Engineer: The target is L-dopachrome isomerase from Desulfovibrionaceae, possibly just one domain of it. The site mixes charged side chains with prolines, alanines and exposed glycine backbone, so how does a nanobody satisfy the polar groups while covering the nonpolar ones?

Target: MPCIKIETNVSLDPAKAKALALKLAQDLAAPIGKPVDRILAVIEPGMALSYRGTSDPAAFVELKSIGLTADDCPALAVFIGEFLERELGVPASMGLIEFKPLDPGFTGVNKGTVAKPAN

Starting nanobody: EVQLVESGGGVVQPGGSLRLSCVASRIDFSGTDMAWYRQTPGNQRDWLATIDPDGKTFYADSVKGRFTVSRDNAKNTVYLQMNSLRPEDTALYYCRDMNYGYWGQGTLVTVSS

Here is the predicted structure of the unmutated complex.
Amino acid sequence: MPCIKIETNVSLDPAKAKALALKLAQDLAAPIGKPVDRILAVIEPGMALSYRGTSDPAAFVELKSIGLTADDCPALAVFIGEFLERELGVPASMGLIEFKPLDPGFTGVNKGTVAKPAN
Amino acid sequence: EVQLVESGGGVVQPGGSLRLSCVASRIDFSGTDMAWYRQTPGNQRDWLATIDPDGKTFYADSVKGRFTVSRDNAKNTVYLQMNSLRPEDTALYYCRDMNYGYWGQGTLVTVSS
Repeated sequence: MPCIKIETNVSLDPAKAKALALKLAQDLAAPIGKPVDRILAVIEPGMALSYRGTSDPAAFVELKSIGLTADDCPALAVFIGEFLERELGVPASMGLIEFKPLDPGFTGVNKGTVAKPAN
Repeated sequence: EVQLVESGGGVVQPGGSLRLSCVASRIDFSGTDMAWYRQTPGNQRDWLATIDPDGKTFYADSVKGRFTVSRDNAKNTVYLQMNSLRPEDTALYYCRDMNYGYWGQGTLVTVSS
């Protein structure tokens, strides 16, 4: 169950932000090895944000996933950096990424947890 | 301790086939997504295929149509059927528990004439 959130000071209209969230989930599926229907993607554009002492284009990215390990993170950082540059015009050096493993017992979906499904 | 043990690697000619197996122990296998990856020297592991507990599969574009992932929950085993093998498929092949990120030791596949 991957969850990715991009908070950025780049402005997007709501329709473009929605399309970008769909594209983010689609593009993440292969790098993370999980089907798109298990990916939650969030785009928060137009945020009040500074990084490296400026208000230049920047982003804070959180990628949380069940089974994520530190060894996965370098390749995912490349993917996220390229996505930021291509889709938002945010240099990879202006994107800060937090990676976090999710525990199946602490991840809730469909009125249950991944460790203890409702059925 | 969790163990994932791959087997079935070997030497095969281009156009040939191999079937890899991965036996899992001390995991909730029937509730776990299982995946296959491969690695060449000096490179990161590349994702190939995933199979969920219900048997739903998805594949990397590079292997779609040639490789098939399957599972036998009664035997705690995931399989990778590899057809139409090419020299570029030469790699160390790993299975992975996608719920906790555990890896097997790998099994070597060499495709050469």

Analyst: At the start, the binder's Asp33 and Asp52 pair with target Arg38, its Lys56 with target Asp37, and its Arg96 with target Asp72, amid backbone hydrogen bonds and packing. All structures here are models, and every effect on binding is a prediction drawn from them. Numbering is sequential along each chain, not by an antibody scheme. Each variant is compared with the reference, the best design so far.

Engineer: Take Thr50Glu+Met98Ile. Binder Thr50 hydrogen-bonds to the target's Gly33 backbone, and Met98 packs against Gly33 and Lys34. True or false: variant and reference bind about equally?

Analyst: False; the variant is predicted to bind far worse and has no reliable pose. A longer, charged glutamate may not replace the threonine's bond, and branched isoleucine may fit poorly, but their effects can't be separated.

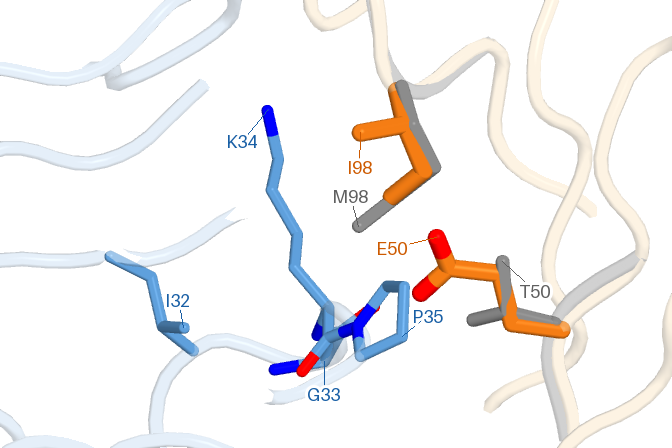
Thr50Glu+Met98Ile, overlaid on the reference pose near target Gly33 and Lys34, with old side chains gray, new ones orange and target residues blue. Only one of the repeated predictions is pictured each time, with dashes for its possible hydrogen bonds; a bond that most other predictions lack is treated as absent in the text.

Engineer: Tyr100, in the binder's CDR3, rests on target Pro104. If Tyr100Asp were the only difference, would binding stay the same?

Analyst: No, predicted binding falls steeply, and the placement becomes uncertain. Aspartate probably fails to cover the proline, and it brings negative charge near target Asp103.

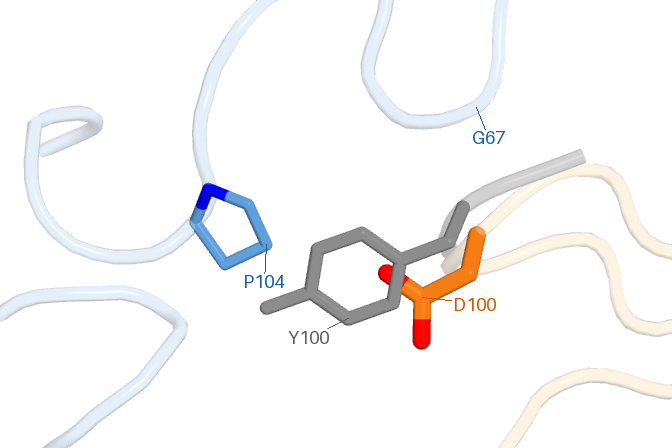
Tyr100Asp, with target Gly67 and Pro104.

Engineer: Gly31, in the binder's CDR1, makes no consistent target contact. Is Gly31Leu likely to reinforce the interaction?

Analyst: Yes, the models favor it, and this variant becomes the reference. Leucine reaches target Pro117, probably burying nonpolar surface that glycine leaves open.

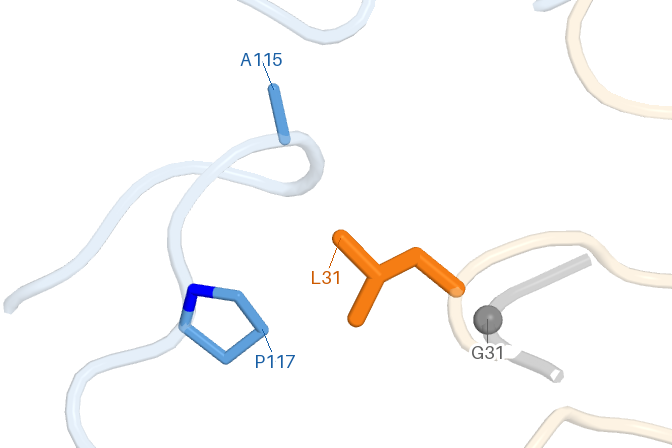
Gly31Leu, with target Ala115 and Pro117.

Engineer: Binder Gly101 only grazes target Gly67 and Thr69. Is the Gly101Ser variant worse at binding than the reference?

Analyst: No, it is predicted to be better, so Ser101 joins Leu31 in the reference. Serine hydrogen-bonds to the target's Gly67 backbone, which apparently outweighs binder Met98 losing touch with target Gly33.

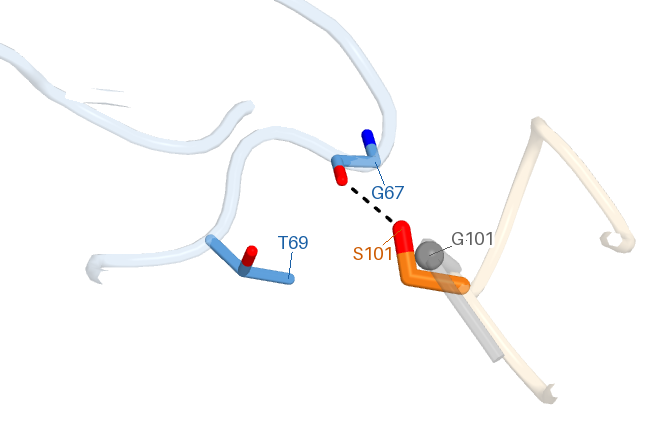
Gly101Ser, with target Gly67 and Thr69.

Engineer: Is Tyr100Phe bad news for binding, given that the tyrosine lies against target Pro104?

Analyst: Yes, modelled binding suffers badly. Phenylalanine still packs on Pro104, so the contacts don't explain the loss. The hydroxyl seems to matter, though it has no evident partner.

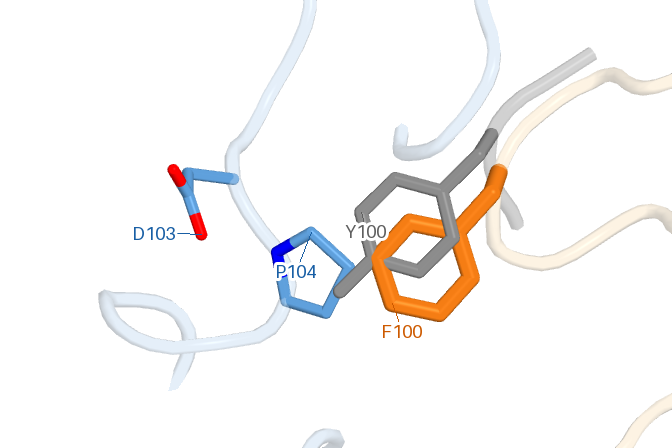
Tyr100Phe, with target Asp103 and Pro104.

Engineer: Gly55, in the binder's CDR2, has no regular partner on the target. True or false: Gly55Ser and the reference bind about equally?

Analyst: True, as computed, and the reference stays. Serine finds no partner either, and binder Phe58 loses its contact with target Ala29 at no apparent cost.

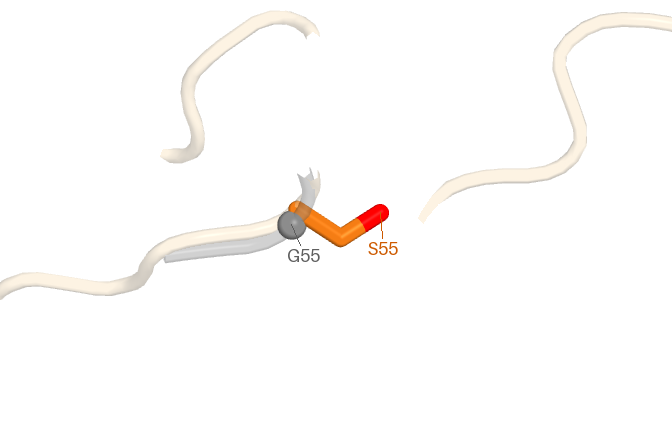
Gly55Ser, with no target residue close enough to draw.

Engineer: Binder Arg96 forms a salt bridge with target Asp72 and a hydrogen bond to the Gly67 backbone. With Arg96Leu alone, would binding hold steady?

Analyst: No, it is expected to drop sharply, and no dependable pose emerges. Leucine can make neither interaction, which suggests that the arginine anchors CDR3.

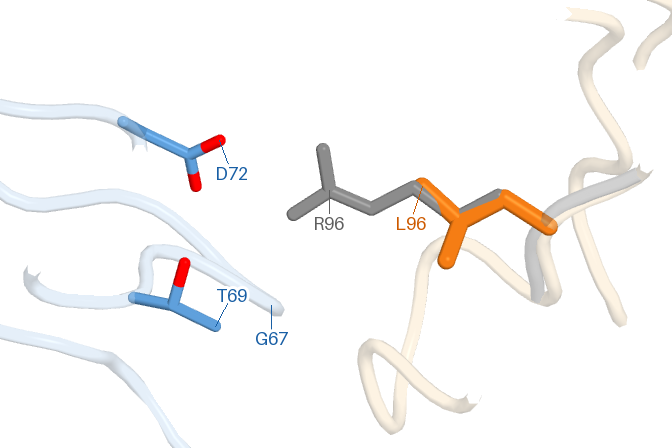
Arg96Leu, overlaid on the reference pose beside target Gly67, Thr69 and Asp72.

Engineer: Binder Leu31 covers target Pro117, and Ser101 bonds to the target's Gly67 backbone. Would Leu31Pro+Ser101Tyr strengthen the interaction?

Analyst: No, it likely undermines it severely, and the models settle on no clear arrangement. Proline could distort CDR1, or tyrosine could crowd the target loop around Gly67; either might be responsible.

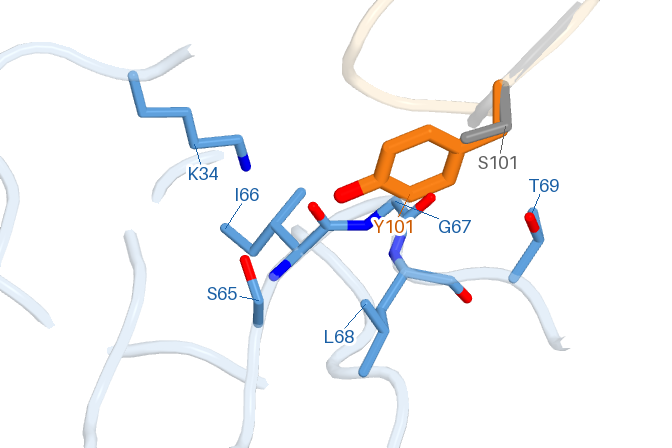
Ser101Tyr from this pair, overlaid on the reference pose near target Ile66, Gly67 and Thr69.

Engineer: Binder Asp33 pairs with target Arg38, while Tyr100 sits on target Pro104. Does Asp33Ser+Tyr100Ile bind worse than the reference?

Analyst: Yes, far worse in the prediction, with no trustworthy pose. It removes both a charge partner and an aromatic ring. Since other Tyr100 substitutions are costly alone, this says little about Asp33 itself.

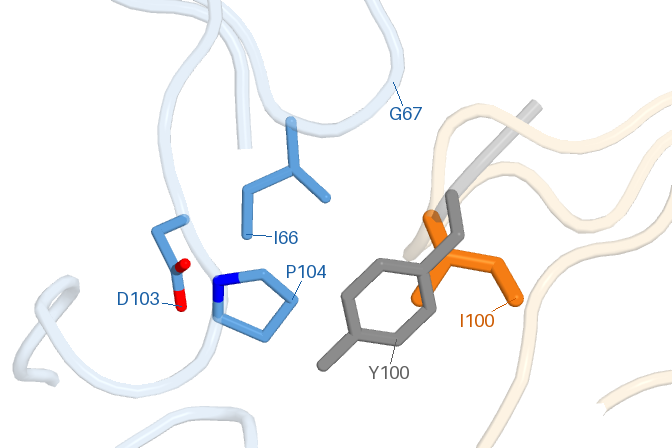
Tyr100Ile from this pair, with target Ile66, Gly67, Asp103 and Pro104.

Engineer: What about Met98His+Tyr100Trp, where the methionine now touches target Lys34 and the tyrosine Pro104? Does that spell trouble?

Analyst: Yes, predicted binding suffers greatly. Yet histidine packs on target Gly33 and Lys34, tryptophan on Asp103 and Pro104, and binder Ser101 gains packing against Gly67. The added contacts don't account for the decline, and neither substitution can be singled out.

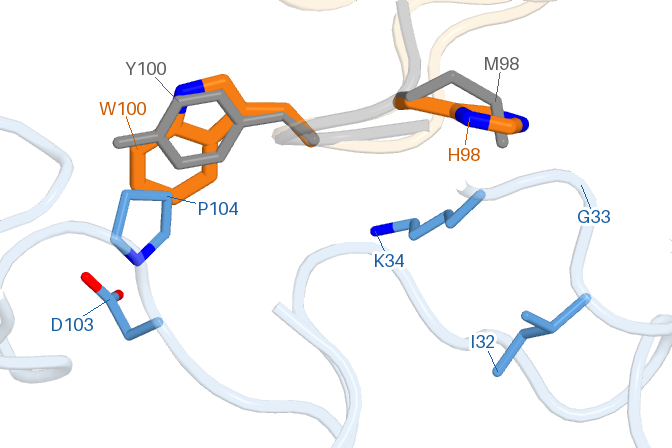
Met98His+Tyr100Trp, with target Gly33, Lys34, Asp103 and Pro104.

Engineer: Binder Phe58 lies across target Ala29, Ala30, Lys34 and Pro35. Suppose I claim that Phe58Leu binds about as well as the reference.

Analyst: The predictions agree, and the reference is unchanged. Leucine keeps only Ala29 and Lys34, so a smaller hydrophobic side chain seems sufficient here.

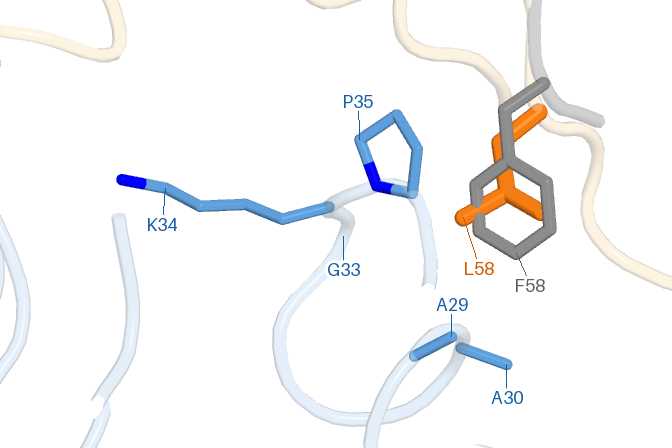
Phe58Leu, with target Ala29, Ala30, Lys34 and Pro35.

Engineer: Binder Leu31 leans on target Pro117. Would Leu31Val leave binding where it is?

Analyst: Yes, computed binding is about the same, so leucine stays. Valine still reaches Pro117, which is probably what counts. Elsewhere, binder Asn99 picks up target Pro104, while Phe58 lets go of Ala29 and Lys34.

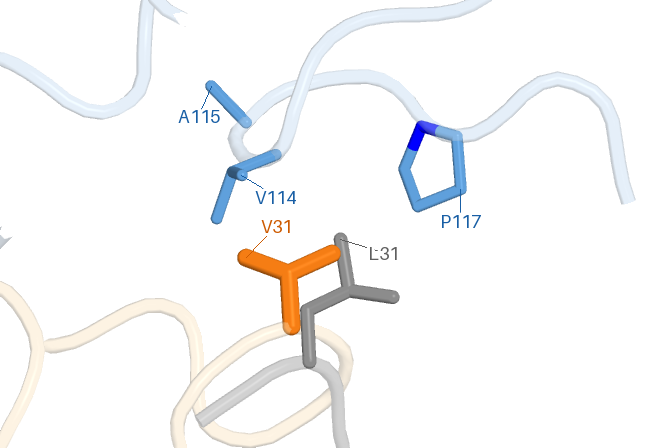
Leu31Val, with target Val114, Ala115 and Pro117.

Engineer: Binder Asp52 has a salt bridge to target Arg38, and Phe58 spans Ala29, Ala30, Lys34 and Pro35. Is Asp52Val+Phe58Leu likely to reinforce the interaction?

Analyst: Yes, predicted binding improves, and both substitutions enter the reference. Valine packs on target Pro35 and Arg38, leucine on Ala29 and Lys34, and binder Lys56 adds packing against Asp37. Phe58Leu alone is neutral, so the gain probably comes from valine, at least alongside Leu58. Burying an aspartate costs it its water, and with binder Asp33 still pairing with Arg38, nonpolar cover may be worth more than a second acid.

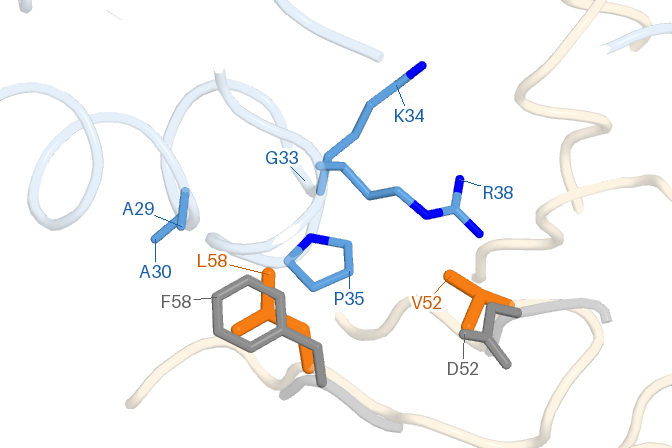
Asp52Val+Phe58Leu, with target Ala29, Lys34, Pro35 and Arg38.

Engineer: Binder Asn99 packs on target Ile66 and makes a backbone-to-backbone hydrogen bond with Gly67. Is Asn99Tyr a weaker binder than the reference?

Analyst: Yes, it is modelled as weaker. Tyrosine keeps both interactions, hydrogen-bonds to target Arg38 and touches Val114. Its bulk may strain the fit, but the contacts themselves show no cause.

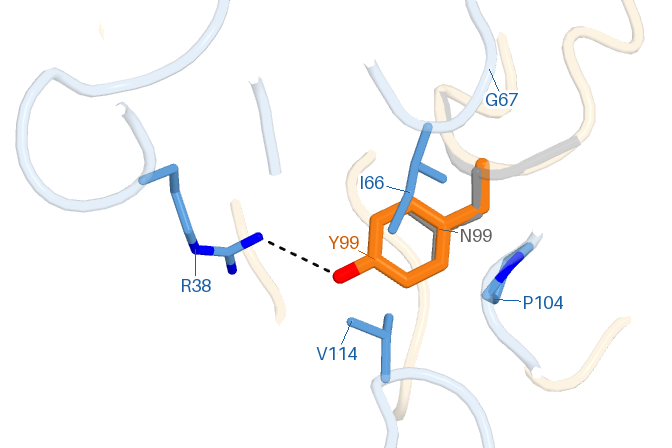
Asn99Tyr, with target Arg38, Ile66, Gly67 and Val114.

Engineer: Would Tyr100Arg, replacing the ring that meets target Pro104, be bad for binding?

Analyst: Yes, expected binding declines. Arginine keeps the Pro104 contact and adds a salt bridge to target Asp103, evidently not enough to replace tyrosine. Together with the phenylalanine result, this suggests a need for both ring and hydroxyl.

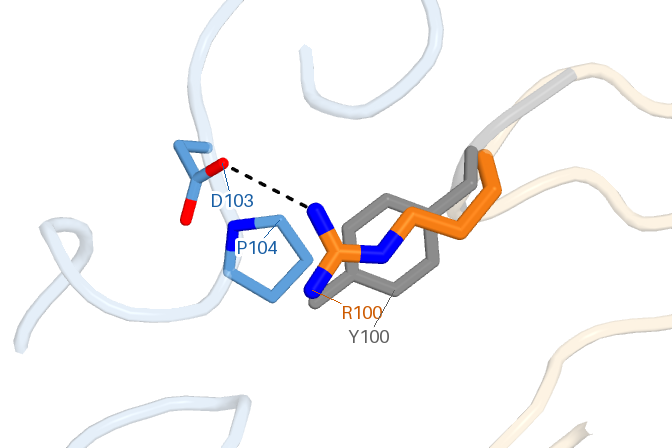
Tyr100Arg, with target Asp103 and Pro104.

Engineer: Binder Ser101 hydrogen-bonds to the target's Gly67 backbone. True or false: Ser101Gly and the reference bind about equally?

Analyst: False; the variant is predicted to bind worse. Glycine merely brushes target Gly67 and Thr69. Binder Met98 regains Gly33 and adds a backbone hydrogen bond with Lys34, seemingly without compensating. The reversal supports the value of the serine's bond.

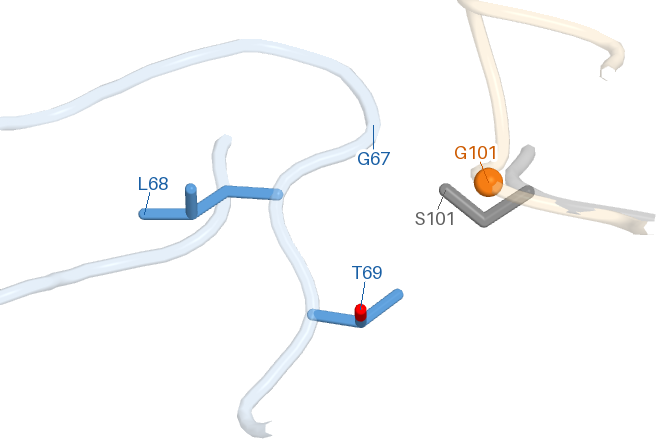
Ser101Gly, with target Gly67, Leu68 and Thr69.

Engineer: Which design comes out best overall?

Analyst: The one carrying Gly31Leu+Asp52Val+Phe58Leu+Gly101Ser. It is predicted to bind far better than the start, with a confidently modelled interface.

Final nanobody: EVQLVESGGGVVQPGGSLRLSCVASRIDFSLTDMAWYRQTPGNQRDWLATIVPDGKTLYADSVKGRFTVSRDNAKNTVYLQMNSLRPEDTALYYCRDMNYSYWGQGTLVTVSS

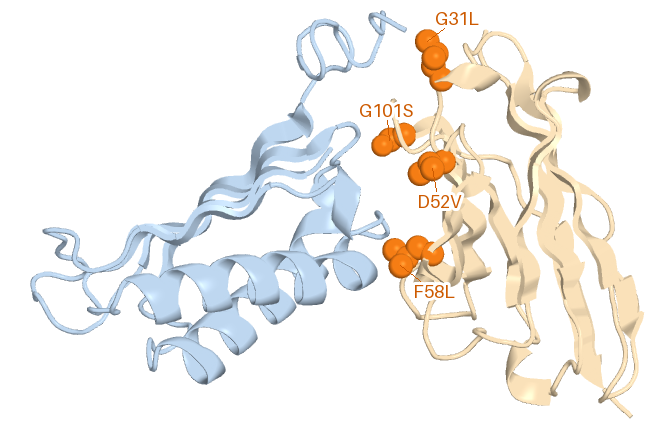
The whole final complex, with the target pale blue, the binder pale orange and the side chains that differ from the start as orange spheres.

Engineer: So what does this target want from a binder?

Analyst: The predictions favor a polar grip on the target's Gly67 backbone from binder Arg96, Asn99 and a small, hydroxyl-bearing Ser101, with Arg96 also pairing with target Asp72. They favor tyrosine at binder position 100, against target Pro104. Modest hydrophobic side chains suit the nonpolar patches: leucine or valine at 31 for target Pro117, valine at 52 for Pro35 and Arg38, and leucine at 58, where phenylalanine does equally well beside Asp52. Binder Asp33, Trp47, Thr50 and Lys56 keep their contacts, though no variant isolates their worth.

The models argue against replacing Tyr100, making position 96 nonpolar, putting tyrosine at 99 or returning 101 to glycine. Extra contacts or salt bridges alone do not guarantee better predicted binding here.